# Fitting a minibinder to a plant leucine-rich repeat protein

An exposed strand offers backbone hydrogen bonds, but here it lies among hydrophobic patches and charged side chains that a binder must also accommodate. The target is a leucine-rich repeat-containing N-terminal plant-type domain-containing protein from Solanoideae, and the binder is a 71-residue miniprotein. Nothing here has been made or tested; all structures and binding outcomes are computed.

Target sequence: MDCVKLVFFMLYTFLCQLAFSSSSPHLCPIDQALSLLQFKNMFNINPNASDYCYDISTGVEIQSYPRTLFWNKSTDCCSWDGVHCDKMIGLVIELDLRCSQLQGKFHSNGSLFQLFNLKRLDLSFNNFTGSLISPKFGEFSSLMHLDLLDSGFTGIIPSEICHLSKLRSAYLD

Starting binder: MKKKKVYLKSNDDKLAEKYAKIAEKYVKKGKEIILDFDGKYGGRIPVTFPKKGIEFLIKPEQLENVLKLMQ

The predicted pose of the binder on its target:
């Protein structure tokens, strides 16, 4: 294989990768971005809130870091750490804030519940001590996975969560 | 009419037997529940409702509450 053919092949595969990876037509809606920013502002960043994180099934330690620290109104919320959007419509469908050093009370009137399209919500290994498991988690009608392990949530498990029709897993502590 | 079923996954049957008896009070005909007392979940148990396709990971003290709600 001559060098010209090899270079052309490498350039072609690289350009195909760029075109494929840039095919998302929708940005995060501004109201969802603002809801996420209001949600993050309910909490302080405190490394001690996530001082021991691990994968529950393997026991392997997970390093904490402040995923919300660099969330910025001037950027697309679909690019933020822990935020994942539906590729076709741009709505926030996953929020992964596992082990994210969040400390503060989790209020049921918070802006998080405006994210009606969530399929996955992981708030595990943070410090929301003094917070009850809110019935409002049942307002996430598309929710498939909820993880609240080791985050200081207490109290009874609300029926609204158990009746979510699409729920596949609920890790509740 | 299917019989109610409580399936156990356990390396230590004494604790599992206690909670299996509790679970049997809430299982209706044709429904199955899997309780996993394998001990690798930090004192929590996987509770699976296979027909509904849902798994809870909860402390054993929450088992009866979840069973009531899932009837």
């Amino acid at each position: 294989m001559d060098c010209v053919k090899l270079v052309f092949f490498m350039l072609y595969t690289f350009l195909c990768q760029l075109a494929f990876s840039s095919s998302s037509p929708h940005l995060c809606p501004i109201d969802q971005a603002l809801s996420l920013l209001q949600f993050k502002n309910m909490f302080n960043i405190n490394p001690n809130a996530s001082d021991y994180c691990y994968d529950i099934s393997t026991g392997v330690e997970i390093q904490s870091y402040p995923r919300t620290l660099f969330w910025n109104k001037s950027t697309d919320c679909c690019s933020w750490d822990g935020v994942h959007c539906d590729k076709m419509i741009g709505l926030v469908i996953e929020l992964d804030l596992r082990c994210s050093q969040l400390q503060g009370k989790f209020h049921s009137n918070g802006s998080l519940f405006q994210l009606f399209n969530l399929k996955r919500l992981d708030l595990s290994f943070n410090n929301f001590t003094g917070s009850l498991i809110s019935p409002k988690f049942g307002e996430f009608s598309s929710l498939m996975h909820l993880d609240l392990l080791d985050s200081g949530f207490t109290g009874i498990i609300p029926s609204e969560i158990c009746h979510l029709s699409k729920l596949r897993s609920a890790y509740l502590d | 009419m299917k019989k109610k079923k409580v399936y156990l996954k356990s390396n230590d049957d004494k604790l599992a037997e206690k909670y299996a008896k509790i679970a049997e009070k809430y299982v209706k005909k044709g429904k199955e529940i899997i309780l996993d007392f394998d001990g690798k979940y930090g004192g929590r148990i996987p509770v699976t409702f296979p027909k509904k396709g849902i798994e809870f990971l909860i402390k054993p003290e929450q088992l009866e509450n979840v069973l009531k709600l899932m009837q």

The binder's fourth strand pairs with target R168, A170 and L172, while its second helix lies along the target from G155 to H163. Each round edits the best design so far, called the reference, and edits carry forward only when their variant replaces it.

## Round 1

Suppose Q to K at position 62 is introduced. What happens to binding?

It is predicted to improve, making this the reference. Like glutamine, this helix lysine touches target I157 and hydrogen-bonds to the G155 backbone, but it also reaches D173 and bonds to its backbone. A longer, positive side chain plausibly suits this acidic spot.

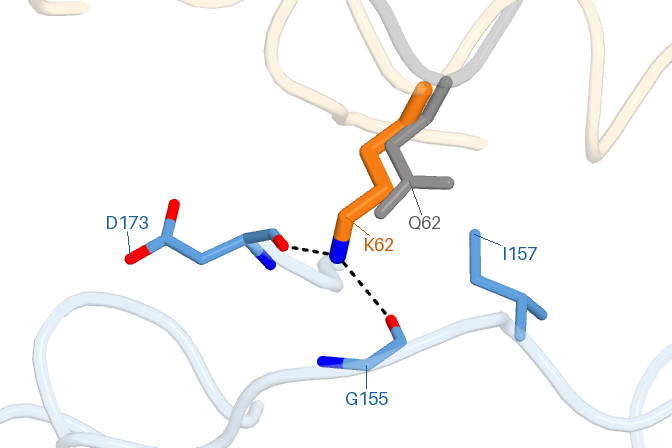
Q to K at position 62, with the old side chain gray, the new one orange, and target G155, I157 and D173 blue. Dashes in these pictures mark polar contacts in a single prediction; the description keeps to bonds found in a majority of the models.

## Round 2

Is combining P to V at position 50, L to I at position 57 and N to Q at position 65 beneficial, detrimental or neutral?

Beneficial, by prediction, and all three carry forward. Binder I57 keeps the strand pairing and its contact with target Y171 but leaves I56. Binder Q65 meets target I156 and I157 as asparagine does, and V50 has no lasting contact. Binder E55 gains a hydrogen bond to target Y171, though no single edit can take the credit.

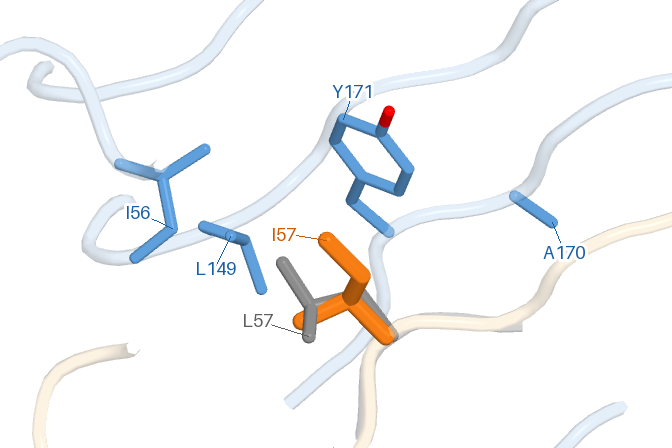
L to I at position 57, with target I56, L149, A170 and Y171.

## Round 3

Together, K to Q at position 31, Y to P at position 41 and L to F at position 63 impair recognition. True?

True in the model, so the reference stays. The binder's loop tyrosine rests against target I56 and S57, whereas proline only grazes I56. Positions 31 and 63 make no lasting target contact, but indirect effects remain possible.

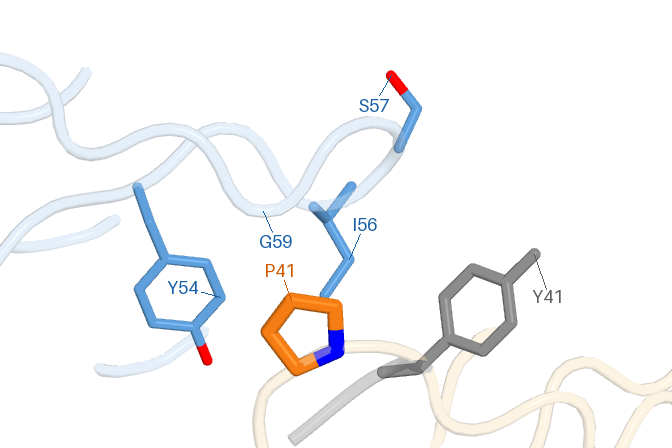
Y to P at position 41, with target Y54, I56, S57 and G59.

## Round 4

What happens to binding with only K to Q at position 31?

It is predicted to stay put, and the reference stands. Neither side chain engages the target, which suggests that round 3's loss involves its other edits.

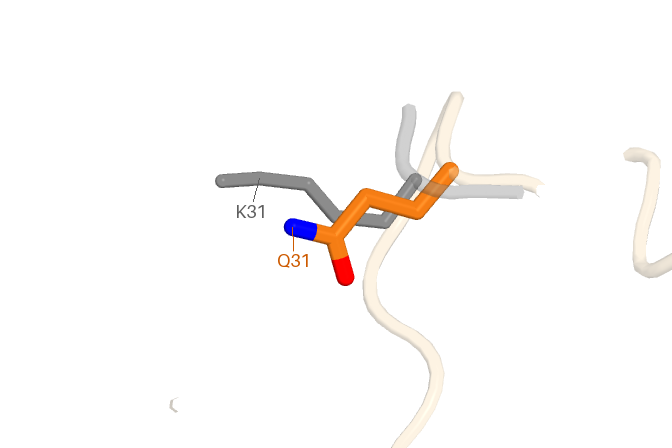
K to Q at position 31, with no target residue near enough to draw.

## Round 5

Can a variant with Y to N at position 41, I to L at position 57 and K to Q at position 62 out-bind the reference?

No, it is predicted to fall far short. Binder L57 adds contacts with target I56 and L149, but N41 hardly reaches I56, and Q62 lacks lysine's bonds to G155 and D173. Those losses may outweigh the added packing.

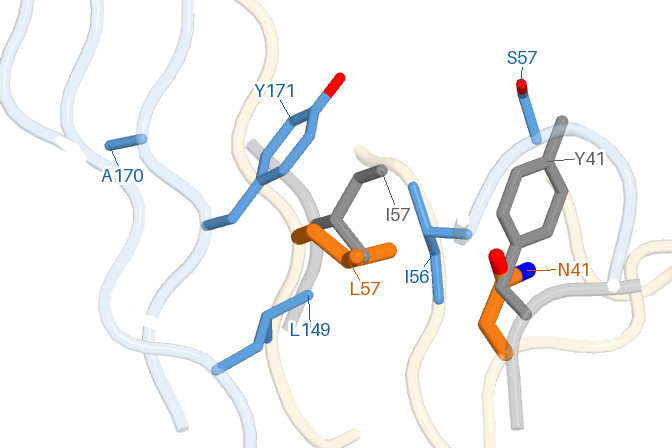
I to L at position 57 and Y to N at position 41, with target I56, S57, L149 and Y171.

## Round 6

Do Y to N at position 41, I to L at position 57, I to V at position 58 and Q to N at position 65 strengthen binding?

No, predicted binding weakens. Binder N41 again gives up tyrosine's packing, the shorter N65 loses target I156, and E55 loses its bond to Y171. Positions 57 and 58 keep their contacts. The smaller drop than in round 5 may reflect keeping binder K62.

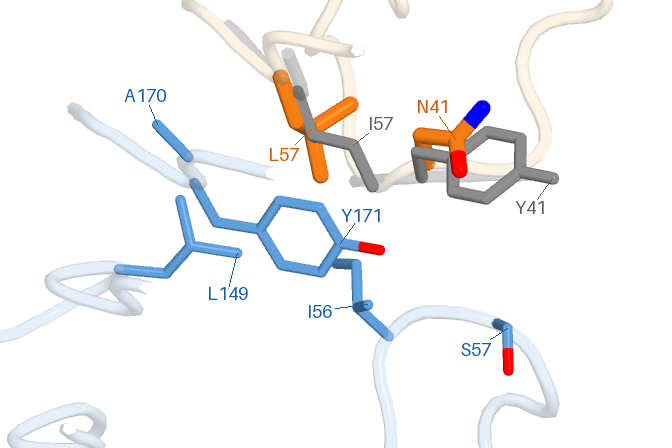
I to L at position 57 and Y to N at position 41, with target I56, S57, A170 and Y171.

## Round 7

Suppose the binder takes K to E at position 62, V to A at position 66 and M to L at position 70. What follows?

Predicted binding weakens greatly, and the binder cannot be placed reliably. Glutamate may be repelled by target D173. However, binder V66 near target I157 and M70 against C162 change too, so the cause is unresolved.

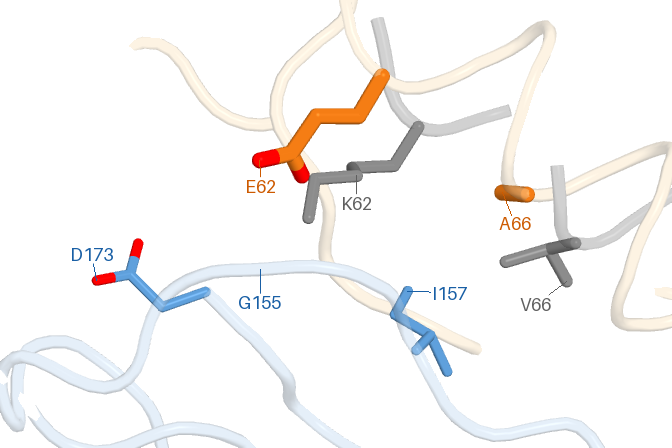
K to E at position 62 and V to A at position 66, with target G155, I157 and D173.

## Round 8

Which word fits L to V at position 8, F to L at position 37, K to G at position 40 and Y to P at position 41: beneficial, detrimental or neutral?

Beneficial, as modelled, and all four enter the reference. Binder P41 now sits against target Y54 and I56, and K59 reaches D173. Binder V8, L37 and G40 make no lasting target contact. Since proline fits poorly in round 3, the flexible neighboring glycine may help seat it, though no variant isolates this.

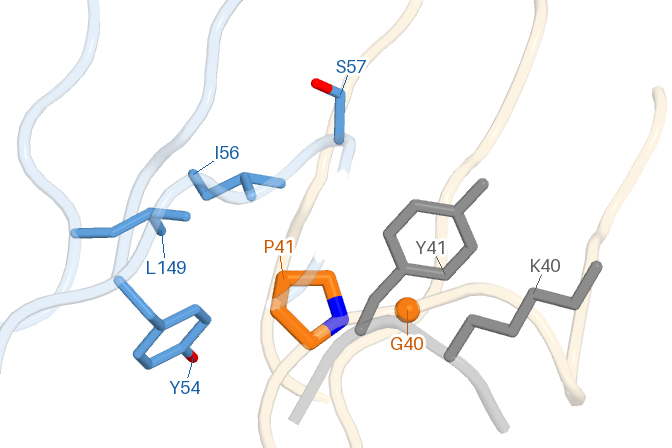
Y to P at position 41 and K to G at position 40, with target Y54, I56, S57 and L149.

## Round 9

Recognition suffers with D to N at position 12, I to V at position 58, K to Q at position 62 and Q to S at position 65. True?

True, and the predicted loss is large. Binder Q62 loses the bonds to target G155 and D173, while S65 loses I156 and the bond to the I157 backbone. Both probably lack the necessary reach. Positions 12 and 58 show no contact change.

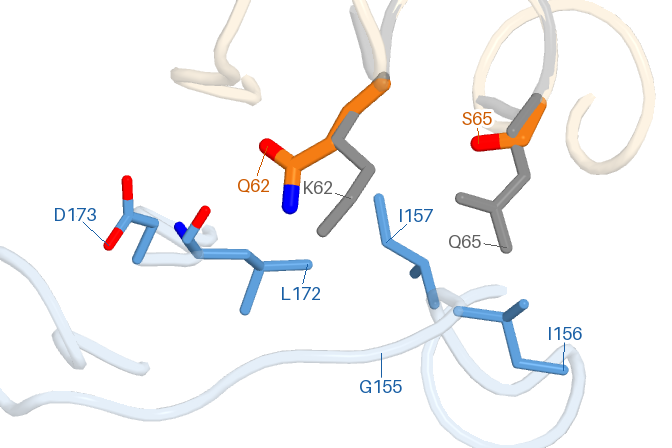
K to Q at position 62 and Q to S at position 65, with target G155, I156, I157 and D173.

## Round 10

What happens with N to S at position 11, P to Y at position 41, I to L at position 57 and Q to N at position 65?

Predicted binding goes down. Binder Y41 trades target Y54 for F125 and D150, hydrogen-bonding to the latter, and L57 adds L149. Position 11 stays clear of the target. Binder N65 keeps its hydrogen bond but stops packing against target I156 and I157, which may offset those gains.

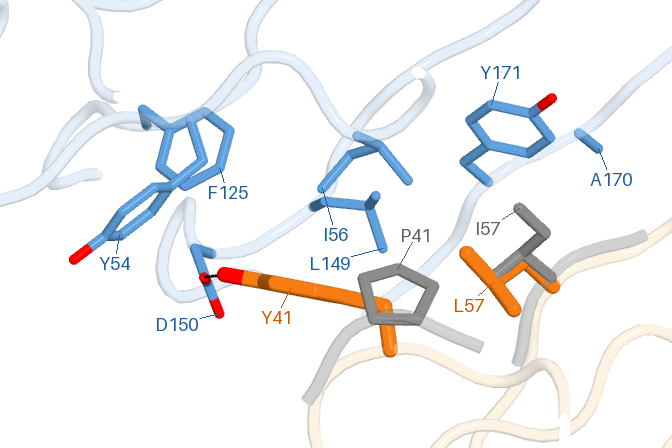
I to L at position 57 and P to Y at position 41, with target Y54, F125, L149 and D150.

## Round 11

Can V to K at position 66 beat the reference?

No, it falls far short in the prediction, with no dependable placement. The helix valine only brushes target I157, yet this edit alone does the damage. A long, charged side chain probably fits badly beside that hydrophobic surface.

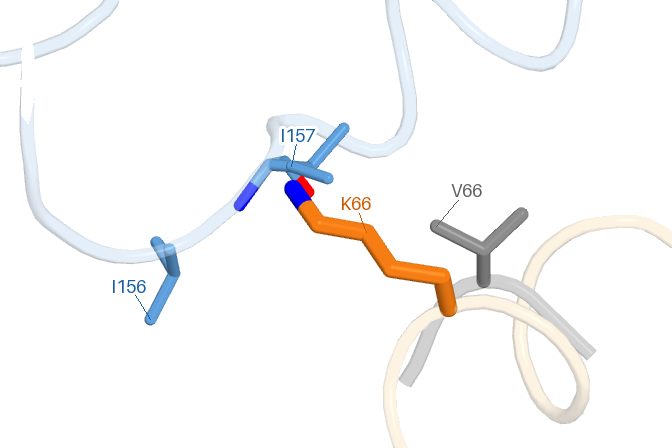
V to K at position 66, overlaid on the reference pose, with target I156 and I157.

## Round 12

Do I to L at position 57, Q to N at position 65 and M to I at position 70 strengthen binding?

No, modelled binding gets much weaker. Binder L57 and N65 behave as in round 10, and I70 still touches target C162. Binder P41 loses target I56, and E55 loses its bond to Y171. Branched isoleucine may suit the helix end less well than flexible methionine.

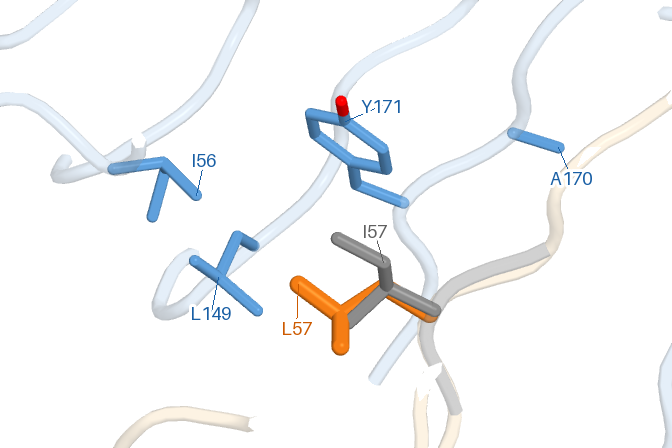
I to L at position 57, with target I56, L149, A170 and Y171.

## Round 13

Suppose I to Q at position 54, F to V at position 56 and Q to W at position 65 are introduced. How does binding respond?

It is expected to weaken sharply. The binder moves, and its Q54 bonds to the backbone of target L164 and L167. Binder V56 keeps target L172 but loses C162 and A170, while W65 keeps only the bond to I157. The new polar contacts apparently cannot replace the lost packing.

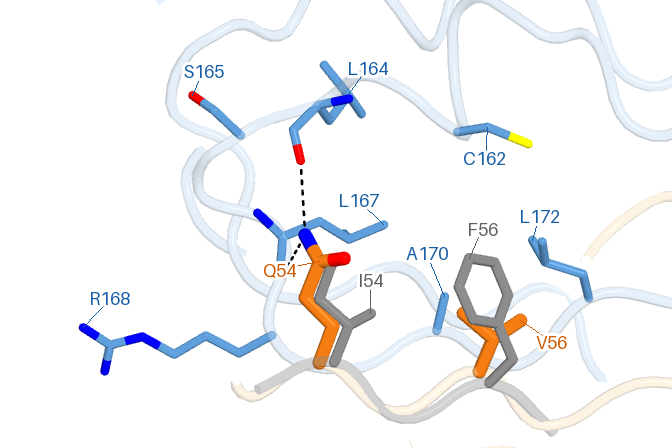
F to V at position 56 and I to Q at position 54, with target C162, L164, L167, A170 and L172.

## Round 14

Taken together, are G to W at position 42, R to N at position 44, I to F at position 58 and Q to F at position 65 beneficial, detrimental or neutral?

Strongly detrimental, by prediction, with no trustworthy arrangement of the complex. Asparagine cannot make binder R44's salt bridges to target D150 and D173, and the aromatic rings may crowd the interface. Either could contribute.

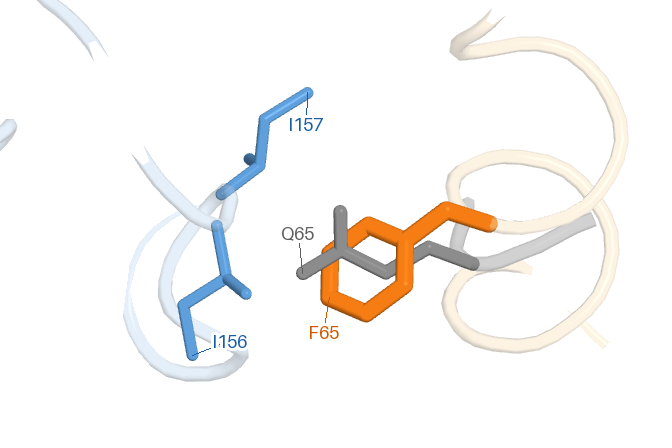
Q to F at position 65, with target I156 and I157.

## Round 15

Combining R to M at position 44, I to V at position 58 and K to Y at position 62 impairs recognition. True?

True, with a large predicted loss. Binder M44 touches target L149 and D173 but forms no salt bridges, and V58 slips away from I157. Binder Y62 adds target I133 and L172 but loses the D173 bond. Removing positive charge near the aspartates is a plausible cause.

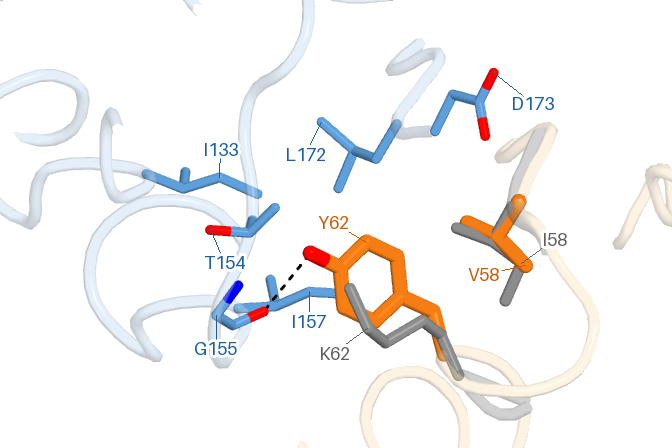
K to Y at position 62 and I to V at position 58, with target I133, G155, I157, L172 and D173.

## Round 16

What happens with G to R at position 53, I to Q at position 54 and M to Y at position 70?

Predicted binding drops steeply. Binder R53 remains marginal, while Q54 bonds to the backbone of target L164 and L167, and Y70 to that of C162. Binder P41 moves from target I56 to L149 and Y171, and E55 loses its Y171 bond. These changes do not clearly explain so large a drop.

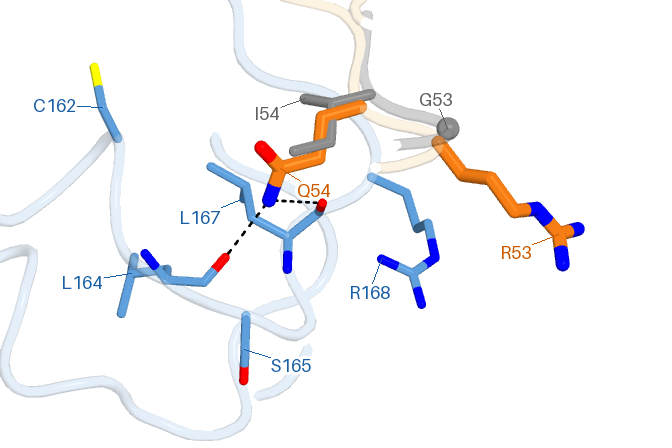
I to Q at position 54 and G to R at position 53, with target L164, L167 and R168.

## Round 17

Can a variant with I to K at position 54, K to F at position 62 and L to F at position 69 out-bind the reference?

No, it is predicted to fall far short. Binder K54 bonds to the backbone of target L164, S165 and L167, and F69 keeps S159 and C162 while adding a backbone bond to H163. However, the F62 ring cannot form lysine's hydrogen bonds, a likely cost, and binder E55 again loses its Y171 bond.

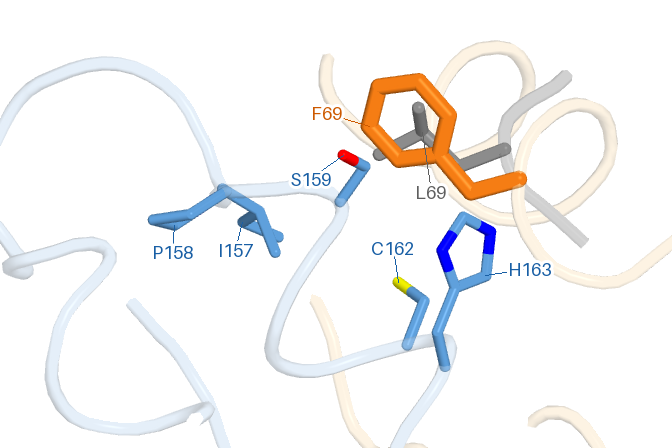
L to F at position 69, with target I157, S159, C162 and H163.

## What this target wants

The best design comes from round 8 and carries the edits of rounds 1, 2 and 8. It is predicted to bind far better than the start, with a confidently modelled interface.

Final binder: MKKKKVYVKSNDDKLAEKYAKIAEKYVKKGKEIILDLDGGPGGRIPVTFVKKGIEFIIKPEKLEQVLKLMQ

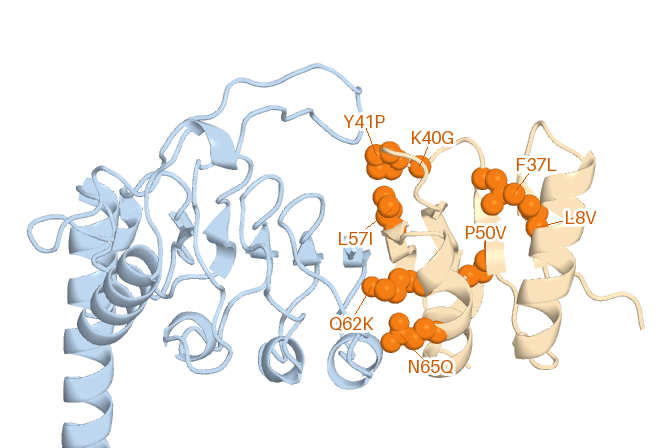
The final complex, with the target pale blue, the binder pale orange and side chains that differ from the start as orange spheres.

The predictions favor a binder strand that pairs with the target through E55 and I57, with E55 also bonding to target Y171 and aromatic F56 covering C162, A170 and L172. They favor long, positive side chains near the aspartates: binder R44 for target D150 and D173, and K62 for G155 and D173, with K59 alongside.

On the binder's helix, they favor Q65 for reaching target I156 and I157, a compact hydrophobic V66, and L69 and M70 against C162. In its loop, P41 beside G40 suits target Y54 and I56.

The predictions argue against lysine at binder position 66 and glutamine in place of K62. Less certainly, since these edits come in groups, they discourage removing R44, shrinking F56, putting polar residues at 54, and placing shorter or aromatic side chains at 65. Added contacts alone do not ensure better predicted binding.